# Side-chain swaps in a minibinder against Osmia odorant-binding protein 5

The binder covers a mostly helical surface of odorant-binding protein 5 from Osmia, where hydrophobic side chains lie among charged and polar ones. The binder has 85 residues and faces this surface with its first two helices.

Target sequence: MAVAINAEPDDVYLDLMKDQLIHCAKKNGLTEKTPKEIFYNELERGEEKASCLVECTMKLRSFIKDSKINLDNVQEFLKIVHADEPDLLKQKQKTAVDCFDKVKDIDGCKMAFSYVKCFMEN

Starting binder: MSENEERFERLARRAKEVMRAAKTGSESYRMIKIGFRLIILDLRQHRSDLANDDSPEAERIKRRIRALLRRLRAAQRRFLARKRR

Folding the sequences together gives this model.
């Protein structure tokens, strides 16, 4: 169940943020792999470069402000992506809040990576 | 170029890409539909962030945002109308 959810919703989010991922990949020296390959491989390993790739991408999407998760902007994004899927929207919005609480005492790139990992795994 | 102009130019490029995808069908229906909604939201946020800035630069950017939003909403309406046939 959790694996199937992560596989399909993750693909739509990556497609929507591909330009940000490409930009941030170049800044972090990850020019030889697709953003999708980098994101999934690094998500499981928690590598420092991948963590900062995630932070860079989230900053360009305005999901991070003042070194903290901007939960309101995450929720607005979810409302748009899942507008036609009200039960899934409700589930994802709850996950976004739960994951926010888990990472509020972490900083920087580690915070961004941990948040996305939490969100994608639940 | 100022930070406000850079932000507008990034949004304008995304807007052009969404409108092109809607014309050519280079993206799925769902992705184009979401794309219109996101760029409209982001442009509205940029305008709102400039609401209390009366400088000539900010006023020019706000006018450009309004013009781009009109184009986007017209393109969005045409896209949605084609899919209902």
């Amino acid at each position: 169940m959790a694996v199937a959810i992560n596989a399909e919703p993750d693909d739509v989010y990556l497609d929507l943020m591909k330009d940000q991922l490409i930009h941030c990949a170049k800044k972090n020296g990850l020019t030889e792999k697709t953003p999708k390959e980098i994101f999934y491989n690094e998500l499981e390993r928690g590598e420092e470069k991948a963590s900062c790739l995630v932070e860079c991408t989230m900053k360009l999407r305005s999901f991070i402000k003042d070194s903290k998760i901007n939960l309101d902007n995450v929720q607005e994004f979810l409302k748009i992506v899942h507008a036609d899927e009200p039960d899934l929207l409700k589930q994802k919005q709850k996950t976004a809040v739960d994951c926010f609480d888990k990472v509020k005492d972490i900083d920087g790139c580690k915070m961004a990576f941990s948040y996305v990992k939490c969100f994608m795994e639940n | 170029m100022s930070e406000n102009e850079e932000r507008f130019e990034r949004l304008a490029r995304r807007a052009k890409e969404v409108m092109r995808a809607a014309k050519t069908g280079s993206e799925s229906y769902r992705m184009i539909k979401i794309g219109f909604r996101l760029i409209i939201l982001d442009l509205r946020q940029h305008r709102s962030d400039l609401a209390n800035d009366d400088s000539p630069e900010a006023e020019r950017i706000k006018r450009r945002i309004r013009a781009l939003l009109r184009r986007l909403r017209a393109a969005q309406r045409r896209f949605l109308a084609r899919k209902r046939r």

The structures and effects on binding described here are computed, plausible estimates that nobody has measured. Each trial is compared with the parent sequence, the best design up to that point. Swapped residues always belong to the binder, and the partners they touch to the target.

## Trial 1: p.Leu41Phe

Leu41, on helix 2, rests against the target's Glu76 and Ile80. The binder bearing p.Leu41Phe is predicted to engage the target more tightly than the parent sequence does, and the swap is kept. Phe41 has the same partners, while the binder's Leu38 now reaches the target's Arg61. The broader ring probably covers this patch more fully.

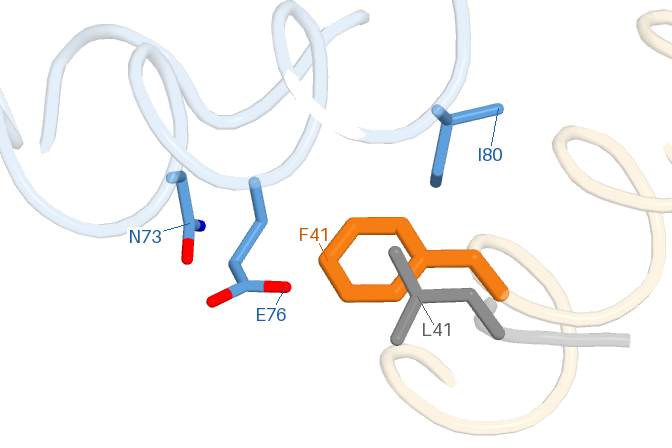
The p.Leu41Phe swap beside the target's Asn73, Glu76 and Ile80, with the old side chain gray, the new one orange and target residues blue. Throughout, dashed lines are the polar contacts of just the one model drawn; the discussion ignores those that don't recur across predictions.

## Trial 2: p.Arg14Leu

Arg14, on helix 1, lies against the target's Asp19, close to the positive Arg61. Carrying p.Arg14Leu, the binder is expected to attach more firmly, so this becomes the parent sequence. Leu14 still touches Asp19, as the binder's Arg10 and Arg13 now do, the latter through a salt bridge. Relief of repulsion from Arg61 is the likely benefit.

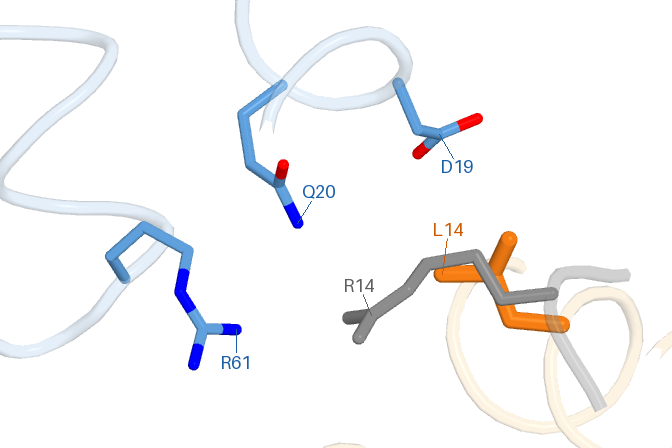
The p.Arg14Leu swap with the target's Asp19, Gln20 and Arg61.

## Trial 3: p.Leu38Ser

Leu38, on helix 2, nestles among the target's Leu16, Phe77 and Ile80. With p.Leu38Ser, the modelled binder sticks far worse than the parent sequence, and leucine stays. Ser38 only grazes the target, and the binder's Met31 loses Leu16. A small polar side chain presumably leaves this hydrophobic cluster unfilled.

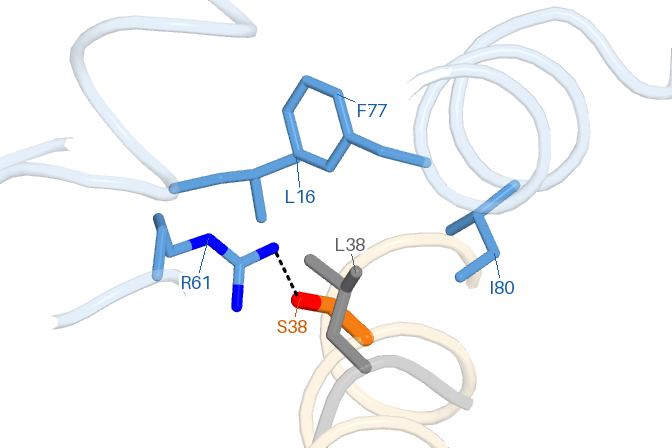
The p.Leu38Ser swap with the target's Leu16, Arg61, Phe77 and Ile80.

## Trial 4: p.Gln45Asn

Gln45, further along helix 2, touches the target's loop residue Ser62. The binder bearing p.Gln45Asn is predicted to engage more tightly, and the swap carries forward. Asn45 keeps Ser62 and adds a hydrogen bond to Asn73, while the binder's Phe41 and Asp42 settle against the target's Arg61. The shorter side chain seems to place its amide better.

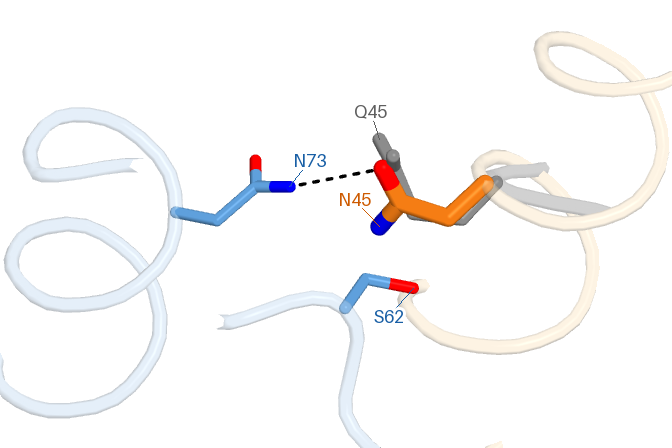
The p.Gln45Asn swap with the target's Ser62 and Asn73.

## Trial 5: p.Phe41Tyr

Phe41 now contacts the target's Arg61, Asn73, Glu76 and Ile80. Carrying p.Phe41Tyr, the binder is expected to attach less firmly, so phenylalanine remains. Tyr41 hydrogen-bonds to Asn73 but loses Arg61, and the binder's Asn45 leaves the target's Ser62. Accommodating the hydroxyl may cost more in packing than the new bond returns.

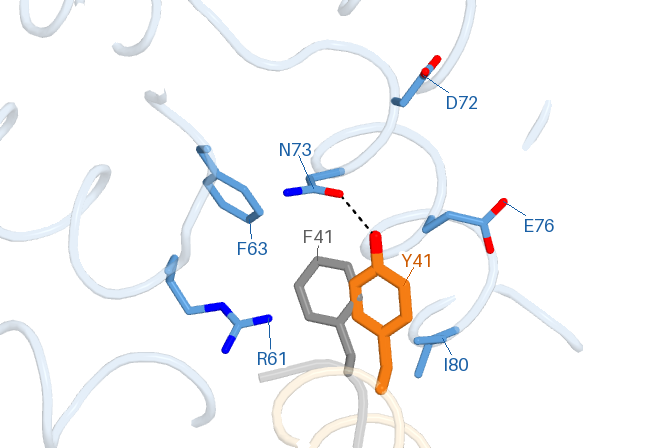
The p.Phe41Tyr swap with the target's Arg61, Asn73, Glu76 and Ile80.

## Trial 6: p.Arg10Phe

Arg10, on helix 1, forms a salt bridge with the target's Asp19 and touches Leu60. With p.Arg10Phe, the modelled binder sticks about as well as the parent sequence, which stays unchanged. Phe10 spreads over Asp19, Gln20, His23 and Leu60, and the binder's Glu6 gains the target's His23 and Lys27. These gains may just offset the lost bridges from the binder's Arg10 and Arg13 to Asp19.

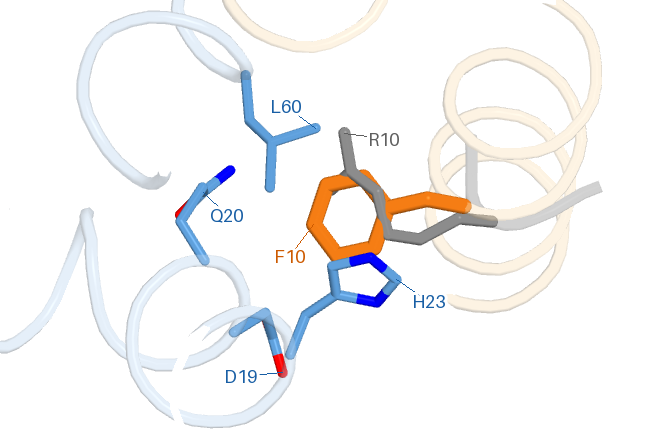
The p.Arg10Phe swap with the target's Asp19, Gln20, His23 and Leu60.

## Trial 7: p.Asp42Met

Asp42, on helix 2, lies against the target's Arg61 in a salt bridge. The binder bearing p.Asp42Met is predicted to engage far less tightly, and the swap is dropped. Met42 touches the target's Met17 instead, and the binder's distant Arg30 and Lys33 lose their polar contacts. The charge pair probably helps position the whole helix.

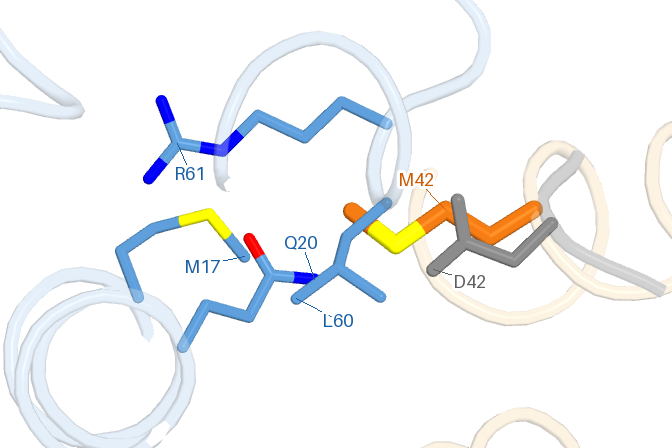
The p.Asp42Met swap with the target's Met17, Gln20, Leu60 and Arg61.

## Trial 8: p.Arg37Lys

Arg37, on helix 2, leans on the target's Ile80. Carrying p.Arg37Lys, the binder is expected to attach with about equal firmness, and arginine is retained. Lys37 makes the same contact, presumably because either side chain offers a long aliphatic stem.

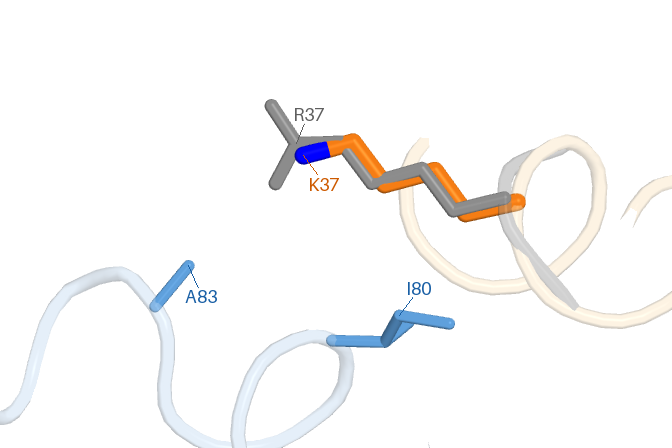
The p.Arg37Lys swap with the target's Ile80 and Ala83.

## Trial 9: p.Arg20Glu

Arg20, on helix 1, has no persistent contact with the target. With p.Arg20Glu, the modelled binder sticks about as well as the parent sequence, which stands. Glu20 finds no partner either, which likely explains why reversing the charge matters so little.

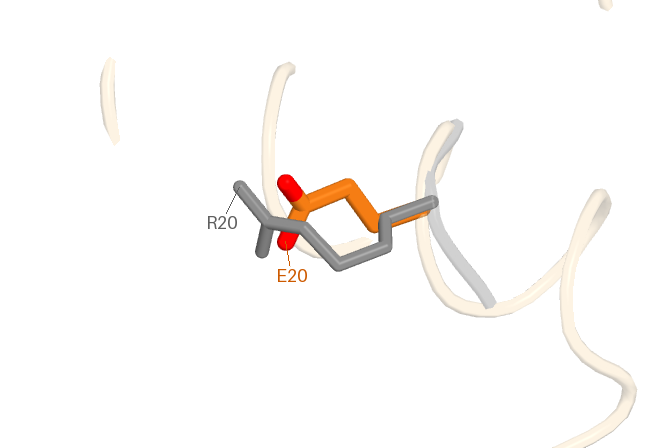
The p.Arg20Glu swap, with no target residue near enough to draw.

## Trial 10: p.Leu14Arg + p.Val18Ile + p.Gln45 restored (p.Asn45Gln)

Leu14 touches the target's Asp19, Val18 on the same helix has no regular partner, and Asn45 contacts Ser62 and Asn73. The binder bearing all three swaps is predicted to engage less tightly, and none is kept. Arg14 again sits near the target's Arg61, Ile18 stays out of contact, and Gln45 only brushes Asn73. Undoing two earlier gains plausibly explains the result, though the effects cannot be separated.

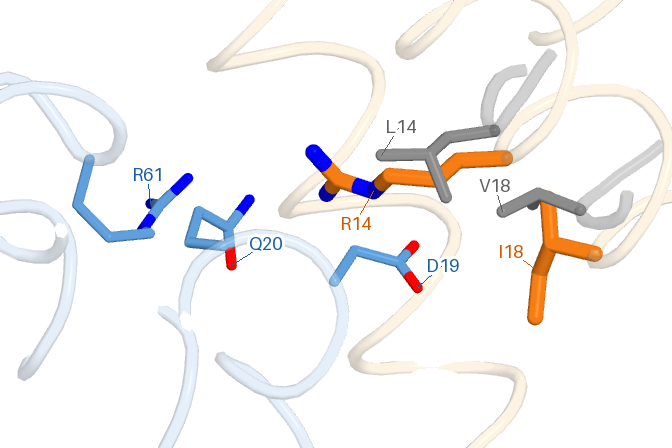
The p.Leu14Arg and p.Val18Ile swaps with the target's Asp19, Gln20 and Arg61.

## Trial 11: p.Arg13Gln + p.Leu38Lys + p.Phe41Ala

Arg13, on helix 1, pairs with the target's Asp19, while Leu38 and Phe41 cover the patch around Ile80. Carrying these swaps, the binder is expected to attach far less firmly, and all are discarded. The prediction yields no reliable placement, so new contacts cannot be read. A charge in the hydrophobic cluster, a missing ring and a lost salt bridge could each contribute.

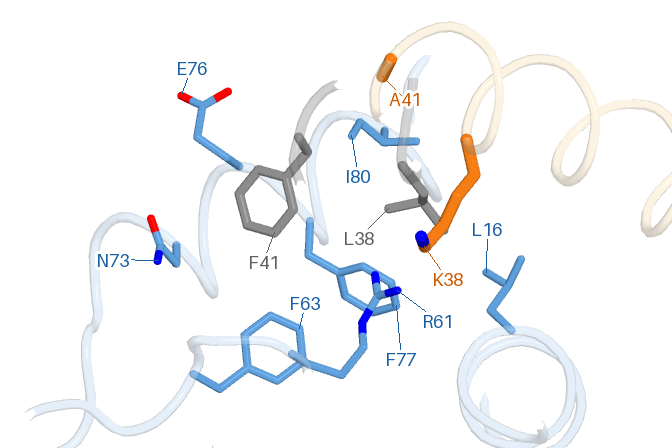
The p.Leu38Lys and p.Phe41Ala swaps with the target's Leu16, Arg61, Glu76, Phe77 and Ile80.

## Trial 12: p.Arg30Ile

Arg30, early in helix 2, hydrogen-bonds to the backbone of the target's Val81 and pairs with Glu85. With p.Arg30Ile, the modelled binder sticks about as well as the parent sequence, so nothing changes. Ile30 loses both interactions and merely skims Asp84. At the interface's edge, water may compete well enough that those bonds are worth little.

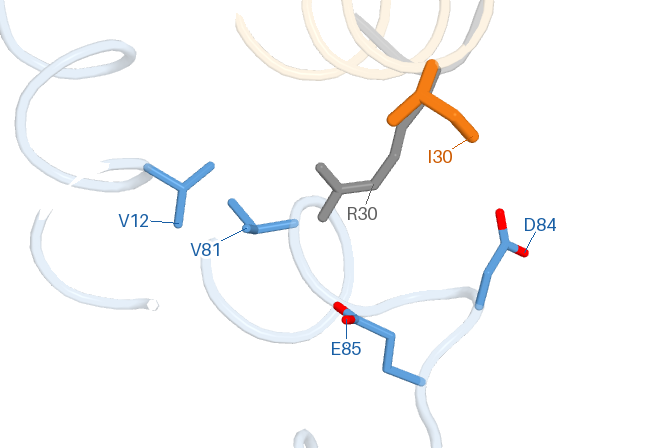
The p.Arg30Ile swap with the target's Val81, Asp84 and Glu85.

## Trial 13: p.Ile34Val

Ile34, on helix 2, sits against the target's Leu16 and Val81. The binder bearing p.Ile34Val is predicted to engage about as tightly as the parent sequence, and isoleucine stays. Val34 keeps Leu16 but falls short of Val81, suggesting that the latter contact is dispensable.

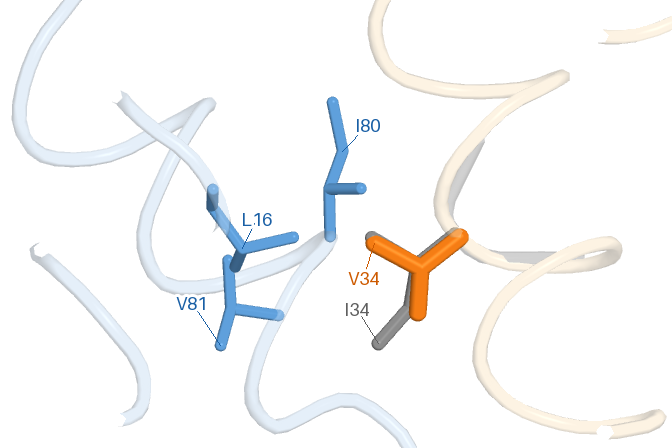
The p.Ile34Val swap with the target's Leu16, Ile80 and Val81.

## Trial 14: p.Leu14Tyr

Leu14 rests on the target's Asp19. Carrying p.Leu14Tyr, the binder is expected to attach with about equal firmness, and the swap is not adopted. Tyr14 has no lasting contact, and the binder's Arg10 and Arg13 lose their bridges to Asp19. Avoiding positive charge here apparently matters more than the packing does.

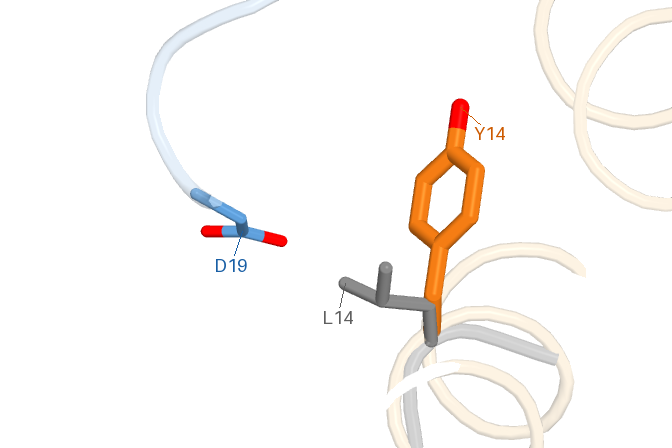
The p.Leu14Tyr swap with the target's Asp19.

## Trial 15: p.Asp42Leu

Asp42 holds its salt bridge to the target's Arg61. With p.Asp42Leu, the modelled binder sticks far worse than the parent sequence, so aspartate remains. Leu42 still touches Arg61 but cannot balance its charge, and the contacts of helix 1 rearrange. As with methionine, hydrophobic contact seems a poor substitute for the ion pair.

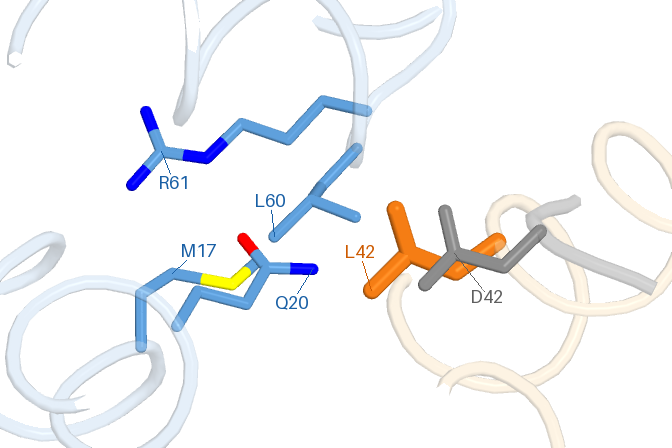
The p.Asp42Leu swap with the target's Met17, Gln20, Leu60 and Arg61.

## Trial 16: p.Arg10Phe + p.Leu14Ile + p.Gly35Arg

Arg10 contacts the target's Asp19 and Leu60, Leu14 touches Asp19, and Gly35, on helix 2, has no regular partner. The binder bearing these swaps is predicted to engage more tightly and becomes the parent sequence. Phe10 again covers Asp19, Gln20, His23 and Leu60, with the binder's Glu6 reaching His23 and Lys27. Ile14 keeps Asp19, and Arg35 lightly brushes Leu16.

Phe10 alone made no clear difference, and these contacts do not explain the gain. Replacing glycine might steady the helix, but no swap can be credited individually.

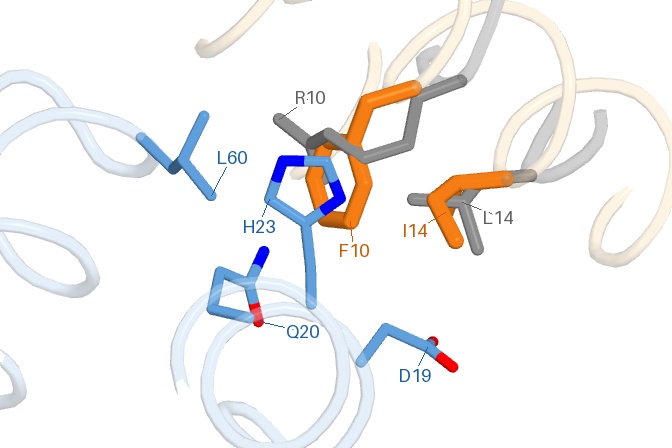
The p.Arg10Phe and p.Leu14Ile swaps with the target's Asp19, Gln20, His23 and Leu60.

## Trial 17: p.Leu38Phe

Leu38 now touches the target's Leu16, Arg61, Phe77 and Ile80. Carrying p.Leu38Phe, the binder is expected to attach less firmly, and leucine is kept. Phe38 adds Val81 to those partners, but the binder's Arg30 and Met31 lose their contacts. The ring may be too bulky, levering the start of helix 2 away.

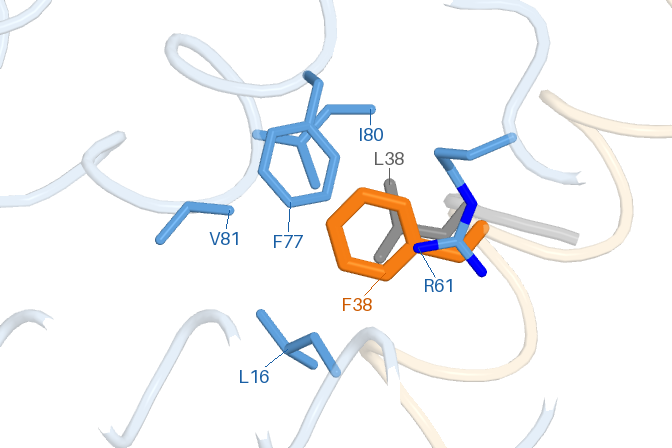
The p.Leu38Phe swap with the target's Leu16, Arg61, Phe77, Ile80 and Val81.

## The resulting design

The best design comes from trial 16 and carries p.Arg10Phe + p.Arg14Ile + p.Gly35Arg + p.Leu41Phe + p.Gln45Asn relative to the start. It is predicted to bind far better than the starting binder, with a confidently modelled interface.

Final binder: MSENEERFEFLARIAKEVMRAAKTGSESYRMIKIRFRLIIFDLRNHRSDLANDDSPEAERIKRRIRALLRRLRAAQRRFLARKRR

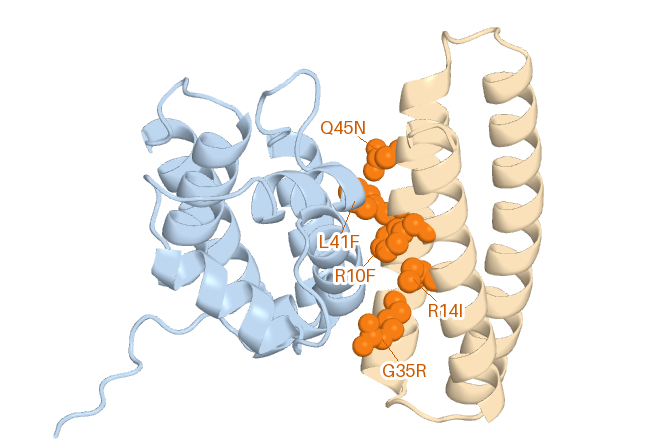
The final complex, with the target pale blue, the binder pale orange and side chains that differ from the start as orange spheres.

## What this target wants from a binder

The predictions favor an interface carried by helix 2. Binder position 38 suits a medium hydrophobic side chain, leucine, against the target's Leu16, Phe77 and Ile80. Position 41 suits phenylalanine over Glu76 and Ile80, position 42 aspartate opposite Arg61, and position 45 asparagine near Ser62 and Asn73.

On helix 1, they favor an uncharged residue at binder position 14, and accept arginine or phenylalanine at 10. Binder positions 20, 30, 34 and 37 tolerate the swaps tried. The predictions argue against arginine at 14, a small polar or bulky aromatic residue at 38, a ring hydroxyl at 41, and a hydrophobic replacement for the aspartate at 42.